The surface this antibody Fv covers on damage-inducible protein DinI centers on a loop between two helical stretches, with a strand on one side and the protein's C-terminal end on the other.

Target sequence: MRIEICIAKEKMTKMPTGAVDALKEELTRRISKRYDDVEVIVKSASNDGLTILRAVDKESAQEFVQETLQNVWETADDWFIH

Starting binder: VH: EVQLVESGGGLVQPGGSLRLSCAASGFILSDYAIHWVRQAPGKGLEWVGWINVSAEFTDYADSVKGRFTISADTSKNTAYLQMNSLRAEDTAVYYCARIDVFSGYWGQGTLVTVSS VL: DIQMTQSPSSLSASVGDRVTITCRASQDIRKYLAWYQQKPGKAPKLLIYSATSLDSGVPSRFSGSGSGTDFTLTISSLQPEDFATYYCQQVATPRLTFGQGTKVEIK

Nothing here is measured in a lab: the structures are computed, and so is the verdict on every change. Binder residues are marked HC (heavy chain) or LC (light chain) and numbered sequentially along each chain; unmarked residues belong to DinI. Each variant is built on and compared with the template, the best design so far.

What does HC F57L do, where the phenylalanine lies against K9, M12, T13 and S44?

Prediction: The variant is less likely to bind, by the model. It cannot be placed reliably, but leucine may be too small to span the patch that the ring covers.

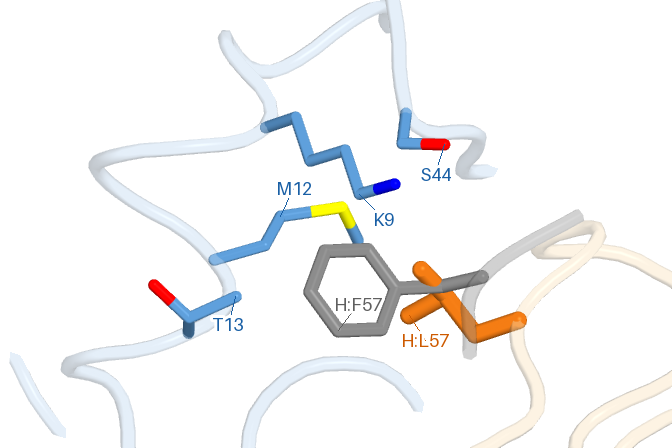
HC F57L, with the old side chain gray, the new one orange and target K9, M12, T13 and S44 blue. Only one of the repeated predictions is pictured each time, with dashes for its possible hydrogen bonds; some don't hold up in repeat predictions, and the text doesn't count them.

How does HC E56N/I99K fare, when the glutamate has a backbone hydrogen bond to S44 and the isoleucine has one to T17?

Prediction: The pair is predicted to impair binding, and no dependable structure emerges. Burying a lysine's charge beside T17 could be costly, though neither change is tested alone.

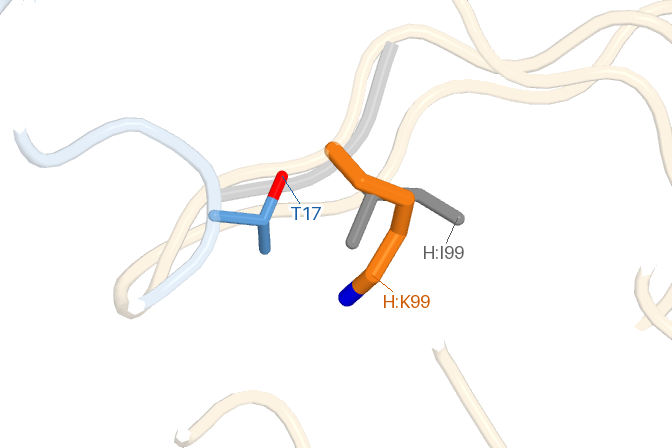
HC I99K near target T17, overlaid on the template's pose.

HC N52 hydrogen-bonds to D21, and LC R30 forms a salt bridge with D77. What follows from HC N52D with LC R30W?

Prediction: This variant is predicted to bind more weakly. Its geometry is uncertain, but charge suggests two causes: aspartate would face the acidic D21, and tryptophan cannot keep the salt bridge.

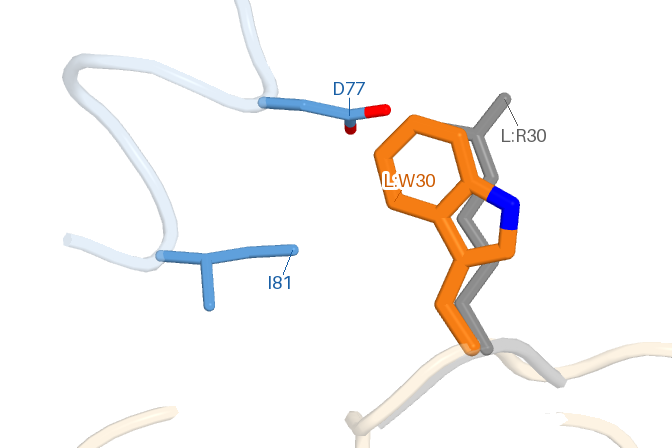
LC R30W near target D77 and I81, overlaid on the template's pose.

What about HC I99V with LC Y32F/V91T? The isoleucine and valine both make backbone hydrogen bonds with T17, while the tyrosine rests on P16, F80 and I81.

Prediction: Although conservative, the changes together are predicted to destabilize the complex. Without a trustworthy structure, the loss cannot be traced to any one of them.

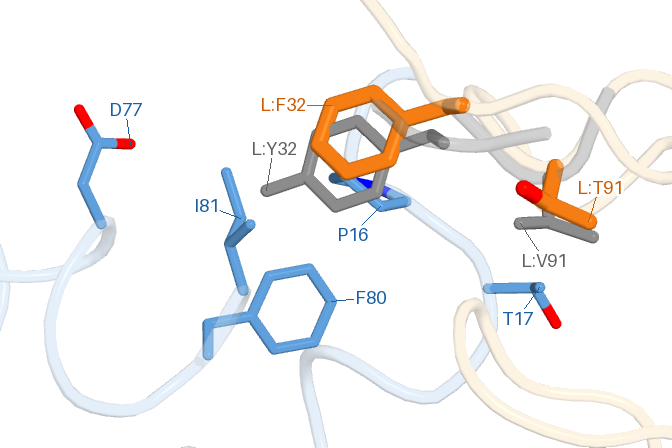
LC Y32F/V91T with target P16, T17, D77, F80 and I81.

HC A33 grazes T17, G18 and D21. What if HC A33P/I99T and LC Y32S replace it, the isoleucine bonded to T17 and the tyrosine over P16, F80 and I81?

Prediction: By the model, the variant is less likely to bind, and its placement is unresolved. Serine would give up the ring's broad nonpolar contact, and proline may distort the first HC loop.

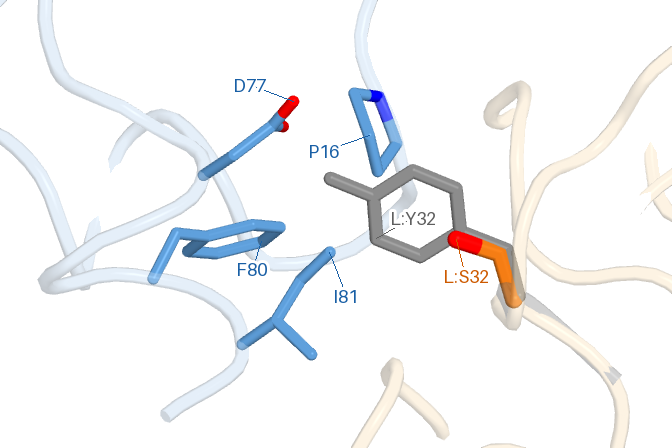
LC Y32S near target P16, D77, F80 and I81, overlaid on the template's pose.

HC A55 pairs its backbone with that of S44 in the target's strand. What is the effect of HC A55Y?

Prediction: The change is predicted to impair binding. The model settles on no clear arrangement; plausibly, such close backbone pairing accommodates a methyl group more easily than a ring.

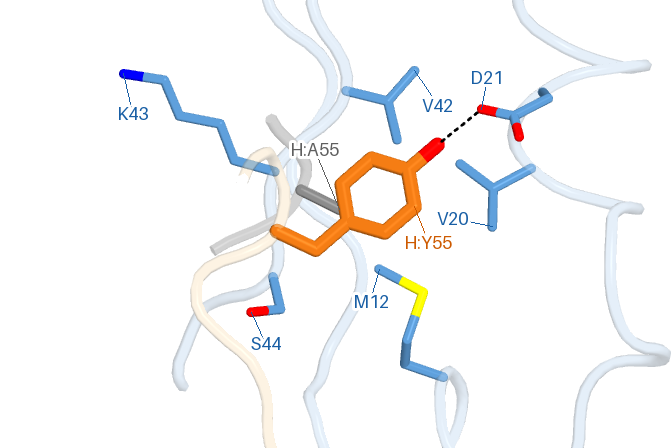
HC A55Y among target M12, V20, D21, V42, K43 and S44.

What comes of HC F102K with LC D55N, given that the phenylalanine contacts F80, I81 and H82 and the aspartate has no lasting contact with DinI?

Prediction: The variant is predicted to bind more tightly and becomes the template. Lysine lies along I81 and H82, while the asparagine still makes no steady contact. Both changes make the binder more positive, which may suit the target's acidic C-terminal region, but their shares are unknown.

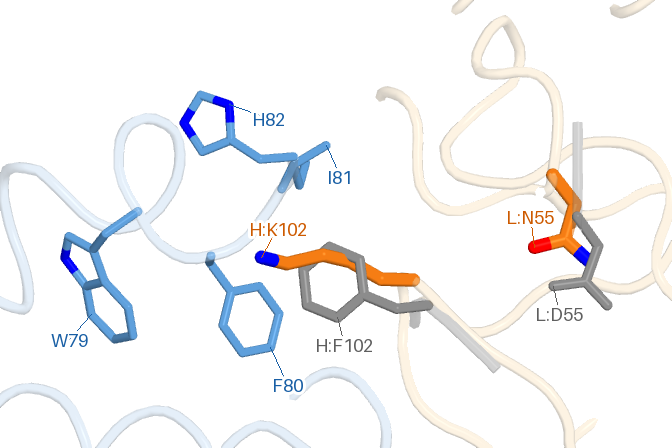
HC F102K and LC D55N with target W79, F80, I81 and H82.

How does HC S54T/E56K with LC Y32F compare? The serine skims K24, V42 and K43, the glutamate has its backbone bond to S44, and the tyrosine covers P16, F80 and I81.

Prediction: The combination is predicted to destabilize the complex and yields no reliable pose. The new lysine may repel K43. LC Y32F now appears in two unfavorable variants, though never alone.

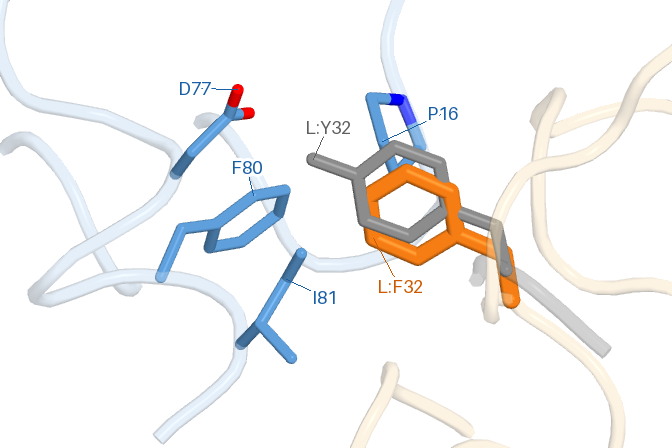
LC Y32F beside target P16, D77, F80 and I81.

LC P94 sits against T13. What happens with LC P94G?

Prediction: This change is predicted to improve binding and is carried forward. Glycine forms a backbone-to-backbone hydrogen bond with M15, and LC T93 now meets K14, although LC V91 loses its backbone bond with T17. Removing proline frees an amide NH and loosens the chain, which probably lets the two loops fit together better.

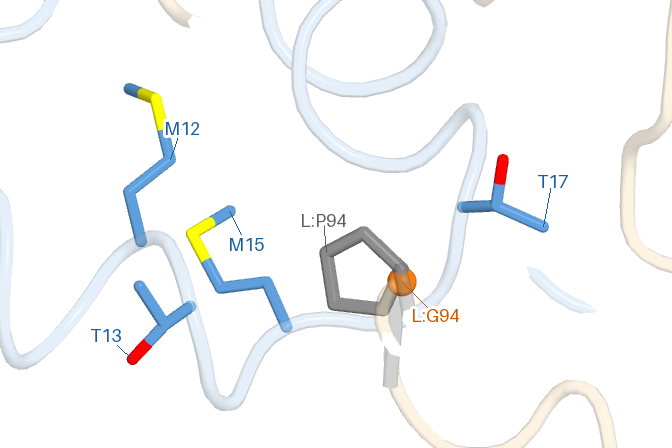
LC P94G with target M12, T13, M15 and T17.

And LC V91T/G94P, which replaces the valine touching T17 and the glycine bonded to M15?

Prediction: The variant is predicted to bind more weakly. LC T91 regains the backbone bond with T17 and proline returns to T13, but the M15 bond and the contact of LC T93 with K14 disappear. Since this undoes the previous gain, proline is the likelier cause.

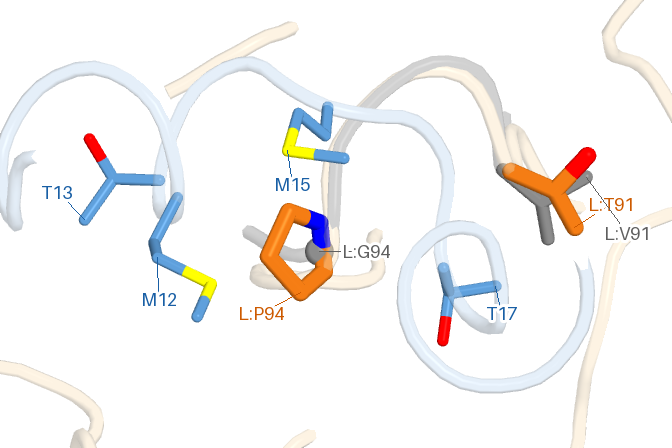
LC V91T/G94P with target M12, T13, M15 and T17.

LC A92 only brushes K14, M15 and P16. What does LC A92G do?

Prediction: Binding is predicted to stay about the same, and the template stands. Glycine keeps the same faint contacts, suggesting that the methyl group contributes little.

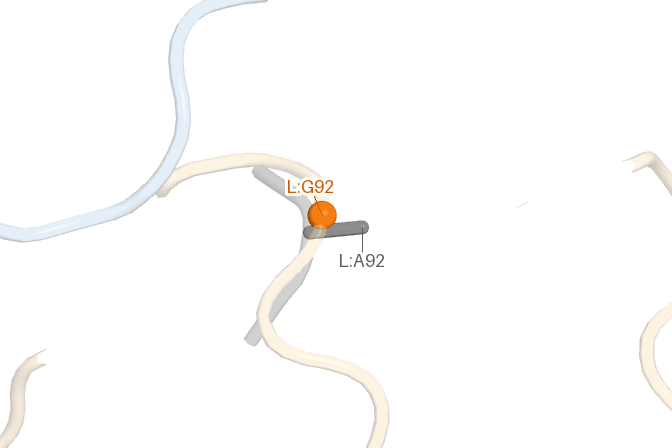
LC A92G, with no target residue close enough to draw.

What is the result of HC S54H, where serine lies at the fringe of D21, K24, V42 and K43?

Prediction: The variant is about as likely to bind, by the model, and is not adopted. Histidine stays peripheral, which may explain why its size is tolerated. Elsewhere, HC K102 loses a hydrogen bond to the H82 backbone.

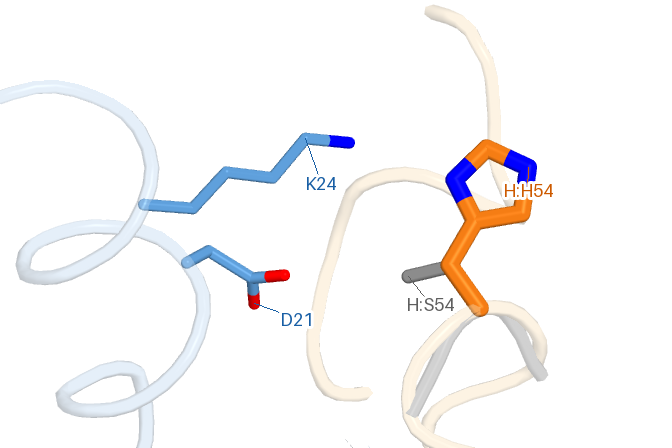
HC S54H near target D21 and K24.

HC T58 and HC I99 make backbone hydrogen bonds to K9 and T17, respectively. How does HC T58I/I99V do?

Prediction: The predicted stability of the complex is essentially unchanged, so the template remains. The K9 bond fades to a light touch, while valine keeps the T17 bond, presumably because a similar branched side chain holds the backbone in place.

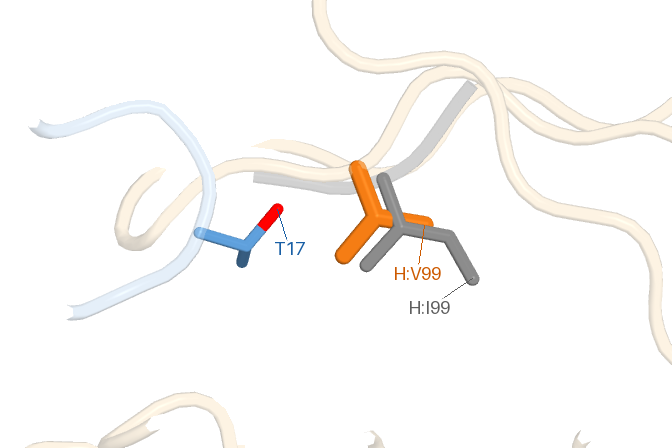
HC I99V beside target T17.

What about HC Y32K with LC A92G, where the tyrosine hardly reaches D21 and the alanine skims K14, M15 and P16?

Prediction: The pair is predicted to stabilize the complex, and both enter the template. Lysine lies against D21 and forms a salt bridge, while glycine stays marginal. HC A55 gains contact with V20 and LC V91 recovers its T17 backbone bond, but HC N52 loses its bond to D21. Because LC A92G alone is neutral, the lysine probably supplies the gain.

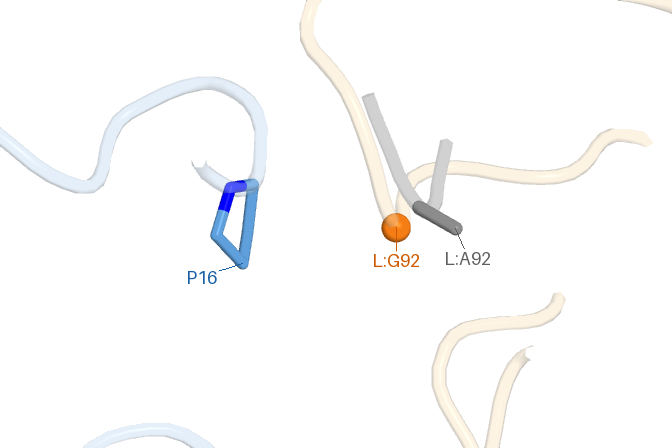
LC A92G beside target P16.

HC S54 lightly touches K24, V42 and K43, as HC D100 does T17 and G18. What follows from HC S54L/D100S?

Prediction: The variant is predicted to bind far more weakly. Both new residues remain at the margins, so the contacts do not explain the drop. Since histidine is tolerated at HC 54, one possibility is that the aspartate supports the shape of its own loop.

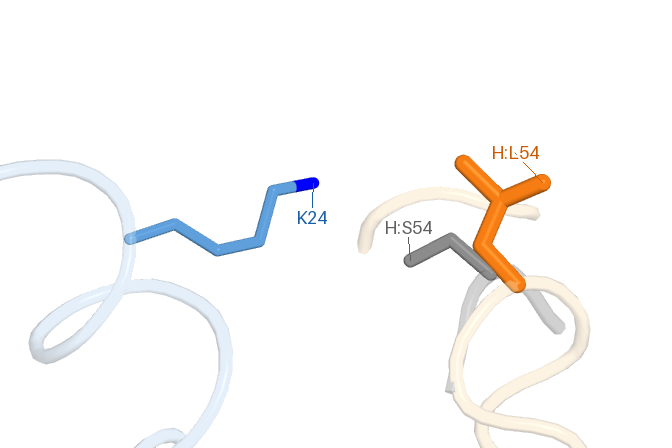
HC S54L near target K24.

How does HC K32P with LC S50V/L96Y fare? The lysine bridges to D21, the serine just reaches I81, and the leucine rests on T17.

Prediction: This variant is more likely to bind, by the model, and becomes the template. Tyrosine hydrogen-bonds to the M15 backbone and covers P16 and T17, while valine presses on I81. Proline gives up the D21 salt bridge, LC G94 loses its M15 bond and HC D31 comes near the like-charged D21, but HC E56 gains a salt bridge with K43. The fuller packing and new bonds may outweigh those costs, though no single change can be credited.

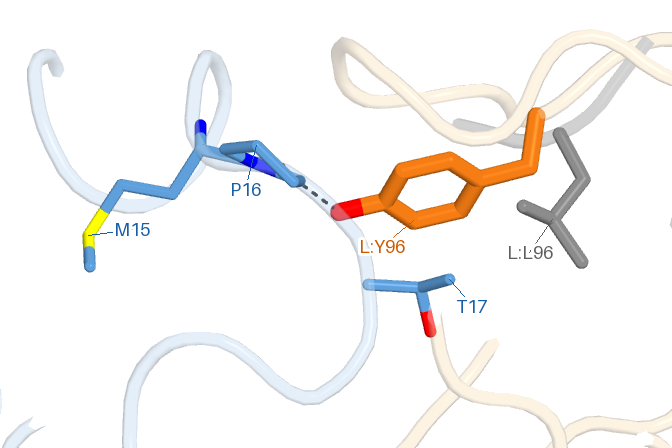
LC L96Y with target M15, P16 and T17.

What do HC A55Y/V101Q and LC G94Q do? The alanine contacts M12 and V20 and pairs with S44, the valine touches F80, and the glycine bonds to the T13 backbone.

Prediction: Together they are predicted to impair binding severely. Tyrosine keeps the S44 pairing and reaches V20, D21 and V42, HC Q101 trades F80 for T17 and H82, and LC Q94 bonds to the T13 and M15 backbones. Despite further new contacts, the HC D31 salt bridge with K24 and the HC H35 bond to T17 are lost. The added bulk may shift the binder off these anchors.

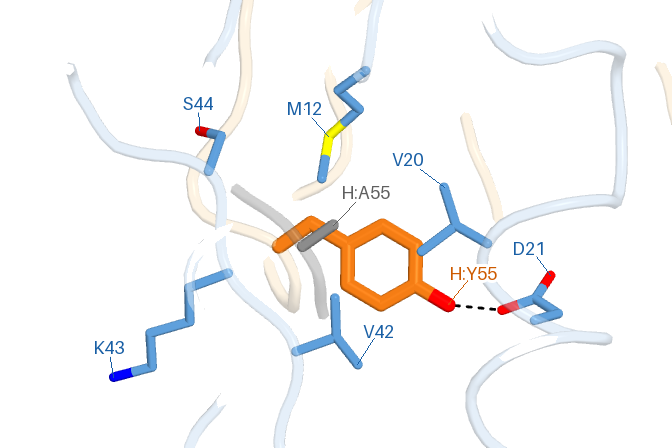
HC A55Y among target M12, V20, D21, V42, K43 and S44.

What happens with HC E56Y/F57T and LC Y96N? The glutamate engages K43 and S44, the phenylalanine spans K9, M12, T13 and S44, and the tyrosine holds M15, P16 and T17.

Prediction: The variant is far less likely to bind, by the model, which finds no convincing placement. Losing a salt bridge and two well-seated rings at once probably removes too much of the interface.

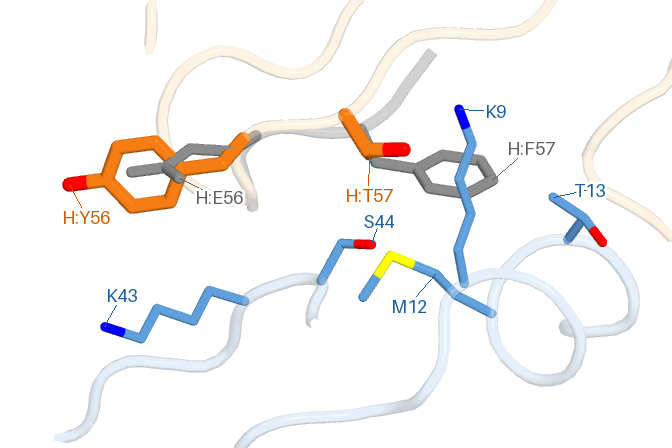
HC E56Y/F57T with target K9, M12, T13, K43 and S44.

The best design overall carries HC Y32P/F102K and LC S50V/D55N/A92G/P94G/L96Y. It is predicted to bind far more tightly than the starting binder, and its interface is modelled with confidence.

Final binder: VH: EVQLVESGGGLVQPGGSLRLSCAASGFILSDPAIHWVRQAPGKGLEWVGWINVSAEFTDYADSVKGRFTISADTSKNTAYLQMNSLRAEDTAVYYCARIDVKSGYWGQGTLVTVSS VL: DIQMTQSPSSLSASVGDRVTITCRASQDIRKYLAWYQQKPGKAPKLLIYVATSLNSGVPSRFSGSGSGTDFTLTISSLQPEDFATYYCQQVGTGRYTFGQGTKVEIK

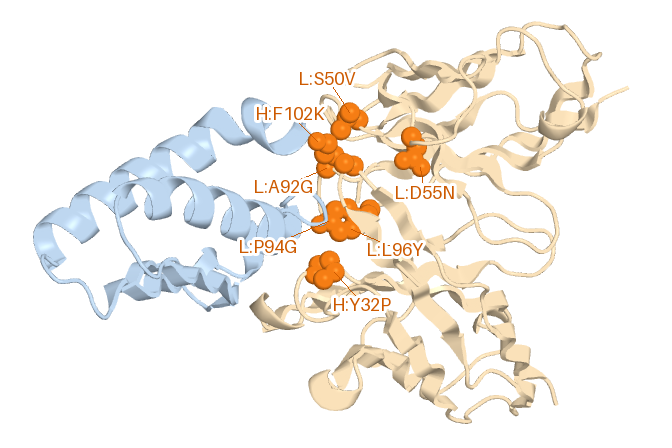
The whole final complex, with DinI pale blue, the binder pale orange and side chains that differ from the start as orange spheres.

What does DinI want from a binder?

The predictions favor a close grip on the stretch from T13 to T17. HC H35 and the backbones of HC I99 and LC V91 hydrogen-bond to T17, LC T93 holds K14, a flexible glycine suits LC 94, and tyrosine at LC 96 offers both a ring and a hydrogen bond.

Along the strand, they favor a small residue at HC 55 pairing with S44, an acid at HC 56 facing K43 and an aromatic ring at HC 57. Around F80 and I81, the favored design supplies nonpolar contact from LC Y32, LC V50 and HC V101, with lysine at HC 102. Opposite charges complete it: HC D31 with K24, and LC R30 with D77.

The clearest things to avoid are leucine at HC 57, tyrosine at HC 55 and proline at LC 94. On the weaker evidence of combined changes, the predictions also disfavor lysine at HC 56 or HC 99, an acid at HC 52, and replacing HC D100, LC R30 or LC Y32.